Editing a minibinder against a gingipain domain-containing protein

A phenylalanine projects from a helix beside a β-strand in the target, a gingipain domain-containing protein from a groundwater metagenome. The starting design, a 73-residue minibinder, met both features. Structures and outcomes here were computed, with each verdict drawn from a modelled interface and none from a measurement.

Target sequence: MHGSEETKYWYGQKGGNYPVAFSPENLNDVNCSNAVIFSEACYGANIINKNISEAISLKFLERKAICVVASTKIAYGPSEPPSTDADLLGKLFFEEIINKESFGIALMKAKQNFVVESSKKGYLDSTEKKTLIEFVLYGDPDLTI

Starting binder: MRLIELQTVERYDENGKLAKFLQRFDSETGEVKYIPISELPPDSDEAVIERDEDGNALAIYGKYIPVSILRRD

Co-folded model of the target and the binder:
């Protein structure tokens, strides 16, 4: 199934289908105060043509998260997310956050370290390159934990 | 500060077969849990929302939707 930039949902996977697994309304009674969030969901950061109640990443901010890092696109190729590449990026991101880097620098350094680690095999493959491009930050990049 | 960090790992299951697990690390307790990906319900269409006793989000996960959360406080 081709991804759609127009839906407000995060999707799971069931066989060849992508049923709704999470919606902005699922956060209506959730407190995200002081949270730094890394989401590996497809389209987790897609806000095009969406208001706050329609974009899950913005909904986290409405629920008082201080940083949301998520993907703007569907990962190409894999039929069974989550990607191990996204796992590595998230781990590297939180390592920088814990070391008191600002959120923006933390993501930048996480992507730099992702390249170093992933290219030890001698090259970056297409899913690794997409991972580097697709993850974006919502929130104040100058804040620290 | 508390991080619930989610990773996908391969481990041998109780039948000795290599399987995929969601590794859940809690930085506050040091606890590591392994949840078989096959046991996360593909039929439920909804992710799990973990909360602490005050209602704060700790982690969100389904079969393919890992959301790791670090709390500032």
């Amino acid at each position: 199934m081709h991804g759609s930039e127009e839906t407000k949902y995060w999707y799971g996977q069931k066989g060849g289908n992508y049923p709704v697994a999470f919606s902005p309304e699922n956060l209506n009674d959730v407190n995200c105060s002081n949270a730094v969030i890394f989401s590996e969901a497809c389209y987790g950061a897609n806000i095009i043509n969406k208001n706050i109640s329609e974009a899950i990443s913005l909904k986290f901010l409405e629920r008082k998260a201080i940083c949301v890092v998520a993907s703007t696109k569907i990962a190409y190729g894999p039929s069974e997310p989550p990607s191990t590449d996204a796992d590595l990026l998230g781990k590297l991101f939180f390592e920088e956050i814990i070391n008191k880097e600002s959120f923006g620098i933390a993501l930048m350094k996480a992507k730099q370290n992702f390249v170093v680690e992933s290219s030890k095999k001698g090259y970056l493959d297409s899913t690794e390159k997409k991972t580097l491009i697709e993850f974006v930050l919502y929130g104040d990049p100058d804040l620290t934990i | 500060m508390r991080l619930i960090e989610l990773q996908t790992v391969e481990r041998y299951d109780e039948n000795g077969k290599l399987a995929k697990f969601l590794q859940r690390f809690d930085s506050e307790t040091g606890e590591v849990k392994y949840i078989p990906i096959s046991e996360l319900p593909p039929d439920s269409d909804e992710a799990v929302i973990e909360r602490d006793e005050d209602g704060n989000a700790l982690a969100i996960y389904g079969k393919y939707i890992p959301v790791s959360i670090l709390r500032r406080d």

That phenylalanine was target F94. The binder's last strand paired with the target's through backbone hydrogen bonds at target V36, F38 and E40, while its first strand lay along the F94 helix. Other binder residues reached the target's F22, N26 and D29–N31 region. Every edit was made in the binder, on the running best.

1. A47P was predicted to destabilize the complex, so the starting design remained the running best. Binder A47, in a loop, had shared a backbone hydrogen bond with target A21. Proline, which has no amide hydrogen to donate, instead rested against target F22 and N26. Binder V67 also lost target W10, while I65 picked up target A41. The new packing may not have repaid those losses.

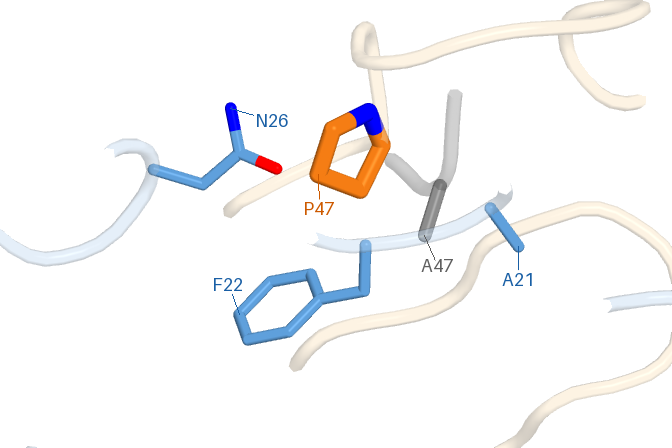
A47P beside target A21, F22 and N26, with the old side chain gray, the new one orange and target residues blue. Throughout, dashed lines are the polar contacts of just the one model drawn; the description keeps to bonds found in a majority of the models.

2. L3F+E46Y was predicted to destabilize the complex severely and was dropped. In the first strand, binder L3 had leaned on target F94, while loop residue E46 only grazed target A21 and N26. The variant could not be placed reliably, leaving it unclear whether either aromatic ring was the problem by itself.

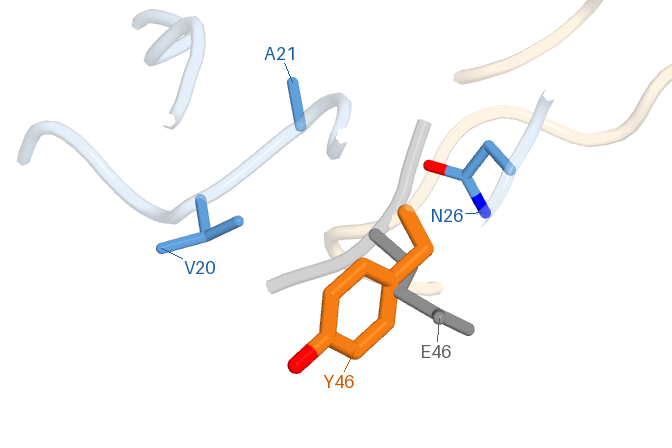
E46Y with target V20, A21 and N26.

3. E5F was predicted to stabilize the complex and became the running best. The glutamate, in the binder's first strand, had hardly reached target K91 and F94. Phenylalanine lay against both and against target G90. A glycine leaves room on a helix face, and the ring probably profited from covering that spot between a lysine's aliphatic stem and another aromatic ring. The gain came despite binder Q7 losing its hydrogen bond to the target D87 backbone.

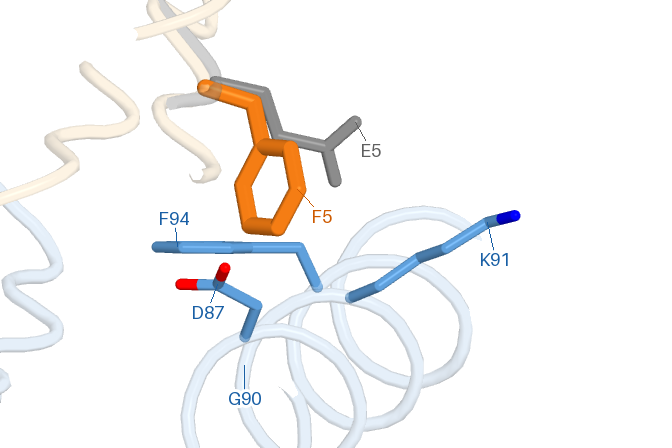
E5F with target D87, G90, K91 and F94.

4. With L70E, the prediction was a strongly destabilized complex, and the edit was discarded. Binder L70, in the pairing strand, had bonded to the backbone of target V36 and set its side chain against target F94 and I98. No dependable pose emerged for the variant. The likely cause was the cost of stripping water from a carboxylate in such a hydrophobic place.

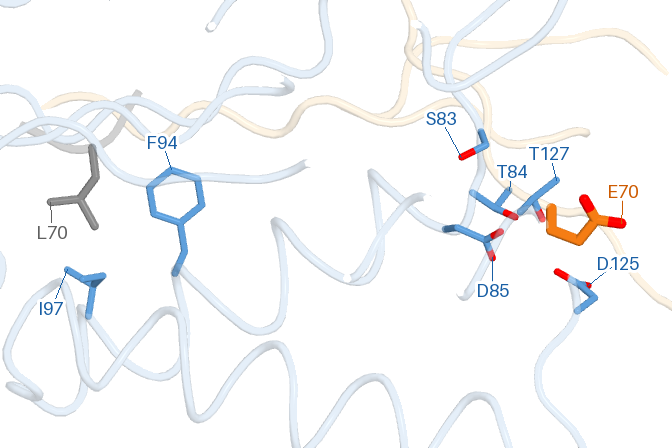
L70E, laid onto the earlier design's pose, with target residues including F94 and I97.

5. L6R+D43F was also predicted to destabilize the complex greatly and was not kept. Binder L6, in the first strand, had only brushed target E40 and D87, and loop residue D43 had brushed target V20. Arginine might seem suited to those acidic neighbours, but the variant's placement was uncertain. Such faint original contacts did not explain the result.

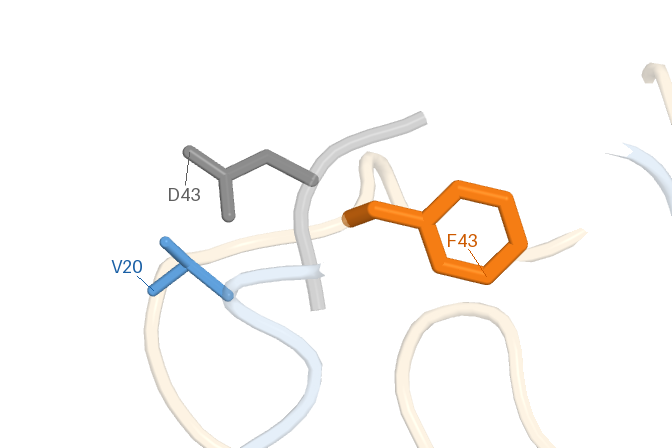
D43F, laid onto the earlier design's pose, with target V20.

6. I65L+L70F brought a large predicted destabilization, leaving the running best unchanged. Both positions lay in the pairing strand. Binder L65 added target W10 and A41 to the existing A21 contact, and F70 kept F94 while trading I98 for target V36, I97 and I145. However, the backbone hydrogen bonds from binder P66 to target E40 and from T8 to target D87 disappeared. The new side chains may have shifted the binder at the expense of its backbone fit.

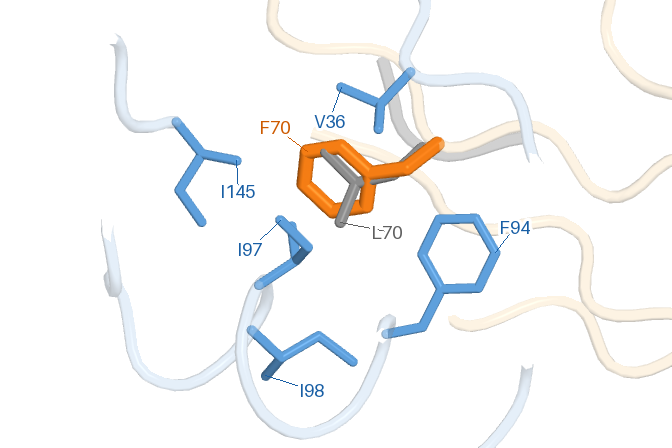
L70F with target V36, F94, I97, I98 and I145.

7. I49L+Y64K was predicted to destabilize the complex sharply and was set aside. Binder strand residue I49 had nestled against target F22 and V30, whereas leucine only skimmed N26 and V30. In a loop, binder Y64 had lain against target P81, but lysine met Q13 instead. Binder P66 also lost target P82. Contacts gained elsewhere apparently could not replace this nonpolar packing.

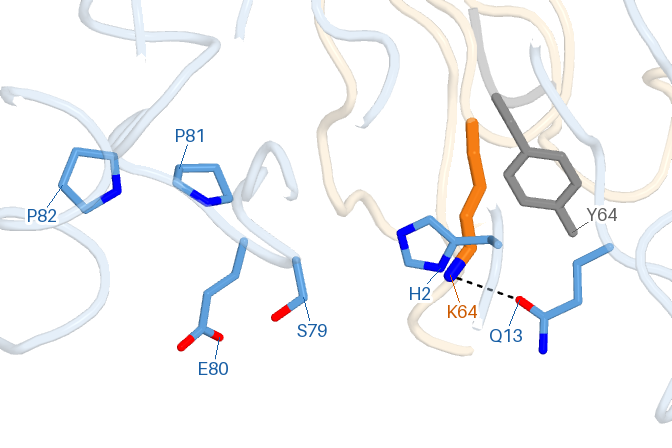
Y64K with target residues including Q13, P81 and P82.

8. For S44M+R71I, the complex was predicted to be much less stable, and neither edit was retained. Binder loop residue S44 had made a backbone hydrogen bond with target V20 and touched A21. Binder R71, in the pairing strand, had sat loosely near target S33, N34 and A35. Both polar side chains became hydrophobic, but without a trustworthy pose the damage could not be assigned.

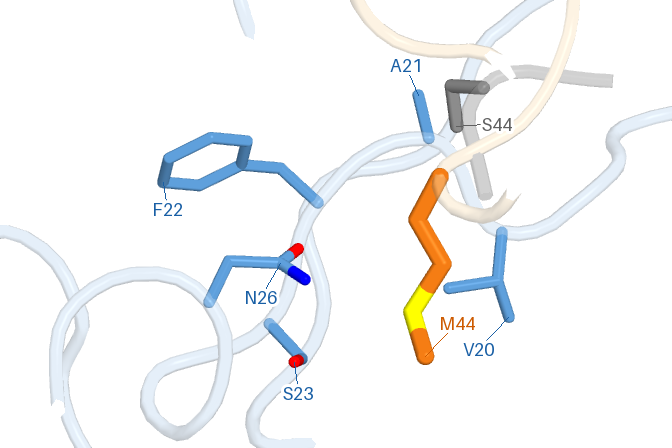
S44M with target V20, A21, F22, S23 and N26.

9. R51E+A57D was predicted to destabilize the complex heavily and was rejected. Binder strand residue R51 had formed a salt bridge with target D29 and a hydrogen bond to its backbone, while loop residue A57 bonded to the backbone of target N31. The variant had no reliable placement. Replacing the arginine and bringing two carboxylates near D29 plausibly turned attraction into repulsion, though neither edit was tested alone.

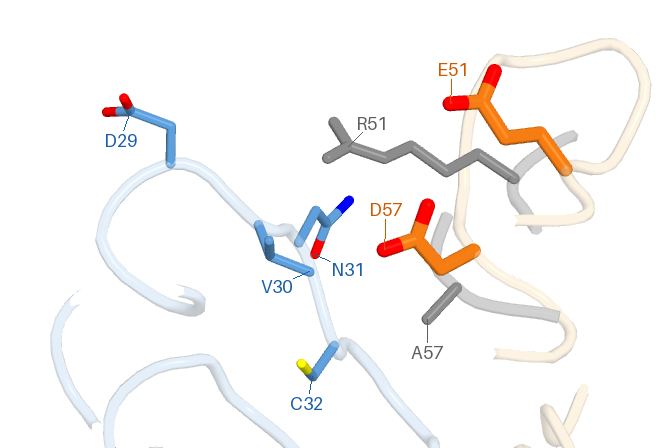
A57D and R51E with target D29, V30, N31 and C32.

10. I60V+R71K, though chemically conservative, was predicted to destabilize the complex badly, and the running best stood. Binder strand residue I60 had contacted target F22 and F60, whereas R71 had been only marginally engaged. Valine may have been too short to reach those rings, but the pose was uncertain and the lysine could not be cleared of blame.

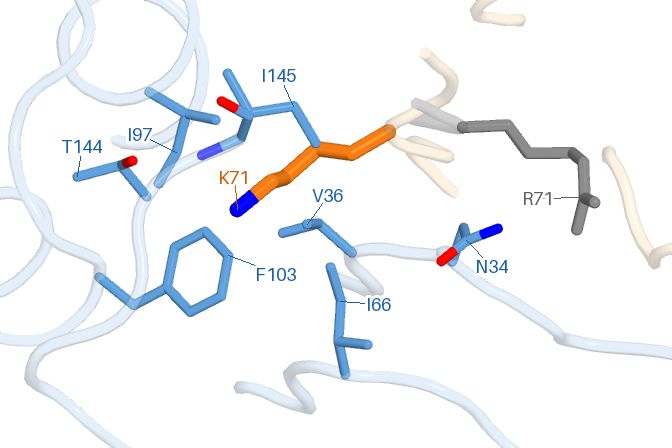
R71K, laid onto the earlier design's pose, with target residues including N34, V36 and I145.

11. A47P+P66V was predicted to stabilize the complex, and both edits joined E5F in the running best. Binder A47 by now only grazed target A21 and F22, so proline could settle against F22 without costing the hydrogen bond lost in design 1. Binder V66 kept the backbone bond to target E40 and the contact with P82, though it no longer leaned on E40. Valine generally suits a β-strand better than proline, but the pairing of edits and the changed background prevented crediting either alone.

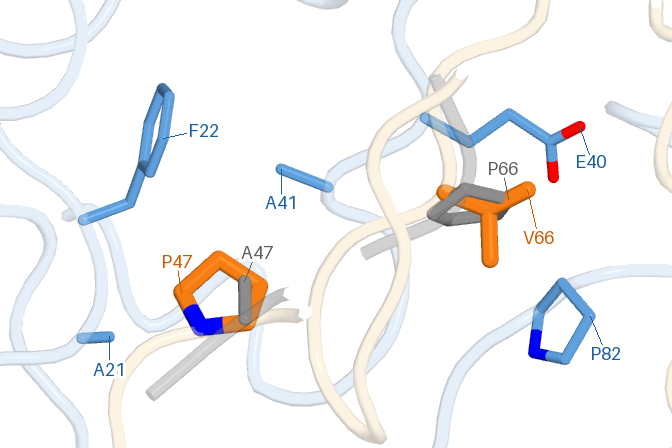
P66V and A47P with target A21, F22, E40, A41 and P82.

12. L3W+V66I left the predicted stability essentially unchanged and was not adopted. Binder W3 extended from target F94 to I98, and the isoleucine at 66 added contact with target E40 while keeping P82 and the backbone bond. Binder D73 also gained a hydrogen bond to target N34. There seemed to be room for the larger side chains, but no net reward.

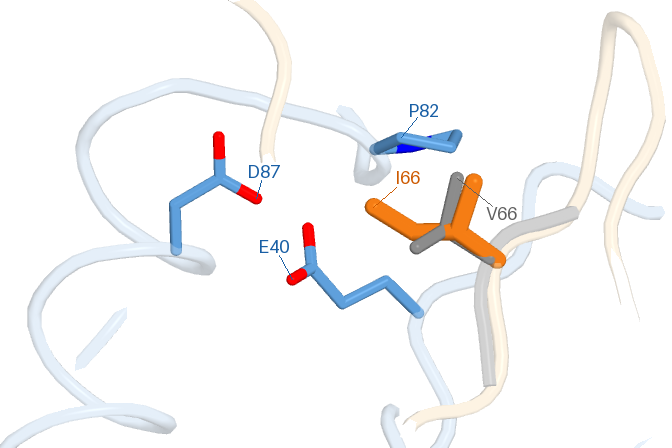
V66I with target E40, P82 and D87.

13. A large destabilization was predicted for E46D+S68H, which was dropped. Binder D46 lost the glutamate's faint contact with target A21 and N26. In the pairing strand, H68 kept serine's backbone bond to target F38 and its contact with F94. However, binder F5 lost F94, and N56 and A57 lost their hydrogen bonds to target N31. The bulkier histidine may have crowded F5 and tilted the binder.

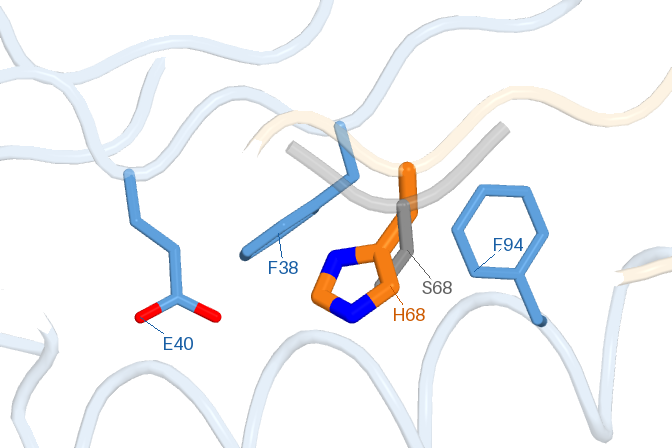
S68H with target F38, E40 and F94.

14. L6I made no appreciable difference to the predicted stability, so leucine stayed. Either side chain at this first-strand position came only into glancing contact with target E40 and D87, which probably left the interface little to distinguish.

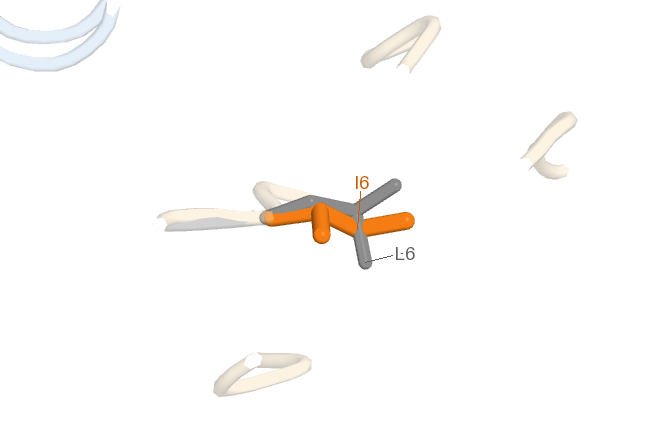
L6I, with no target residue close enough to be drawn.

15. I49V+S68M was predicted to destabilize the complex drastically and was discarded. Binder I49 by then lay only loosely against target F22, N26 and V30, while S68 bonded to the target F38 backbone and touched F94. The variant could not be positioned with confidence. As in design 13, a larger residue at 68 may have fitted poorly, but again another edit accompanied it.

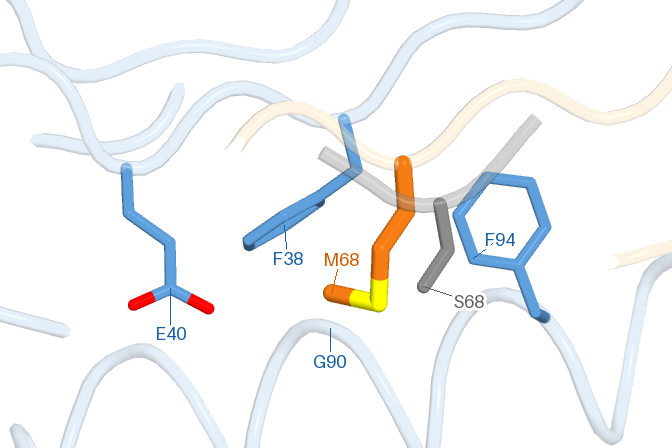
S68M with target F38, E40, G90 and F94.

16. V67M+I69V was predicted to destabilize the complex, and the running best held. In the pairing strand, binder M67 added target F22 and I37 to valine's contacts with S39 and F60, while V69 still met target I37. The contacts did not explain the decline, although methionine is more flexible and less inclined to form a strand than valine.

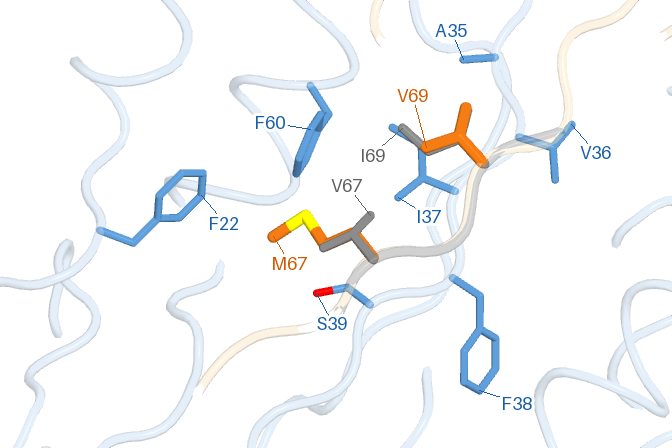
V67M and I69V with target residues including F22, I37, S39 and F60.

17. F5Y+L70M produced a steep predicted loss of stability and was not carried forward. Binder F5 had covered target G90, K91 and F94, and L70 had bonded to the target V36 backbone while touching F94, I97 and I145. Neither replacement held a consistent contact. Changing both residues around F94 at once, with an added hydroxyl and a more flexible chain, may have loosened that cluster.

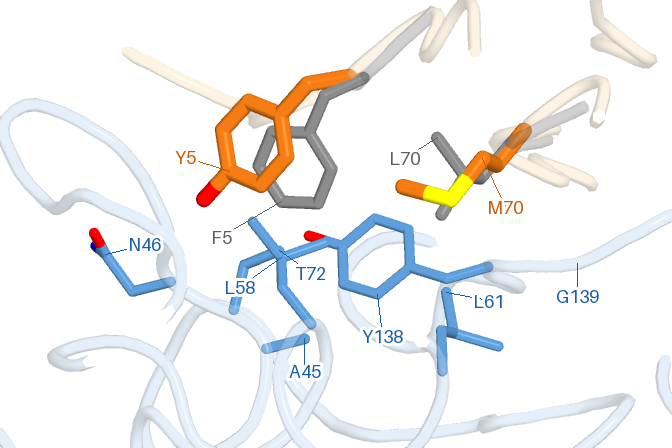
L70M and F5Y, with the old binder laid onto the new pose, near target residues including L58, L61 and Y138.

18. E46K+K63D was predicted to stabilize the complex and became the running best. Both were binder loop positions. K46 lay against target N26, which glutamate had only grazed, while D63 gave up lysine's faint contacts with target S79, E80 and P81. Lysine's longer aliphatic stem may have helped, but the contacts explained little and the edits were not separated.

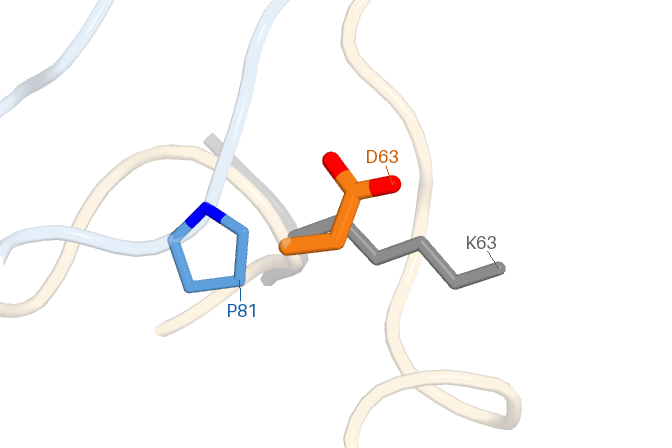
K63D with target P81.

The best design overall carried E5F+E46K+A47P+K63D+P66V. Its modelled interface was confident, and its complex was predicted to be far more stable than the starting one.

Final binder: MRLIFLQTVERYDENGKLAKFLQRFDSETGEVKYIPISELPPDSDKPVIERDEDGNALAIYGDYIVVSILRRD

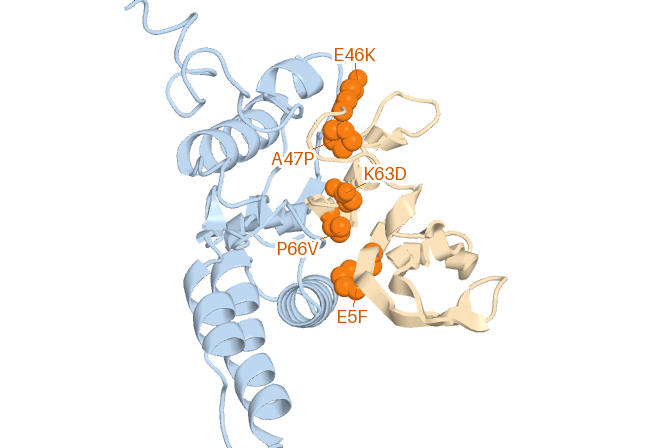
The final complex, with the target pale blue, the binder pale orange and side chains that differ from the start as orange spheres.

The predictions favored a binder that pairs its backbone with target N34, V36, F38 and E40 and surrounds target F94 with nonpolar side chains. Phenylalanine at binder position 5, covering target G90, K91 and F94, was the only gain traced to a single edit. Leucine was preferred at 70, beside a small serine at 68. Along the pairing strand, the favored design had β-branched hydrophobic residues at 65, 66, 67 and 69. Elsewhere it kept binder I60 against target F60, R51 against target D29 and a loop hydrogen-bonded to target N31. Binder P47 at target F22 and K46 at target N26 were favored only in combination with other edits.

The predictions argued most directly against a negative charge at binder position 70. With less certainty, since those edits came in pairs, they also disfavored acids near target D29, bulk at 68, and replacing I49, I60 or Y64. Extra side-chain contacts did not by themselves improve predicted stability, particularly when backbone hydrogen bonds were lost along the way.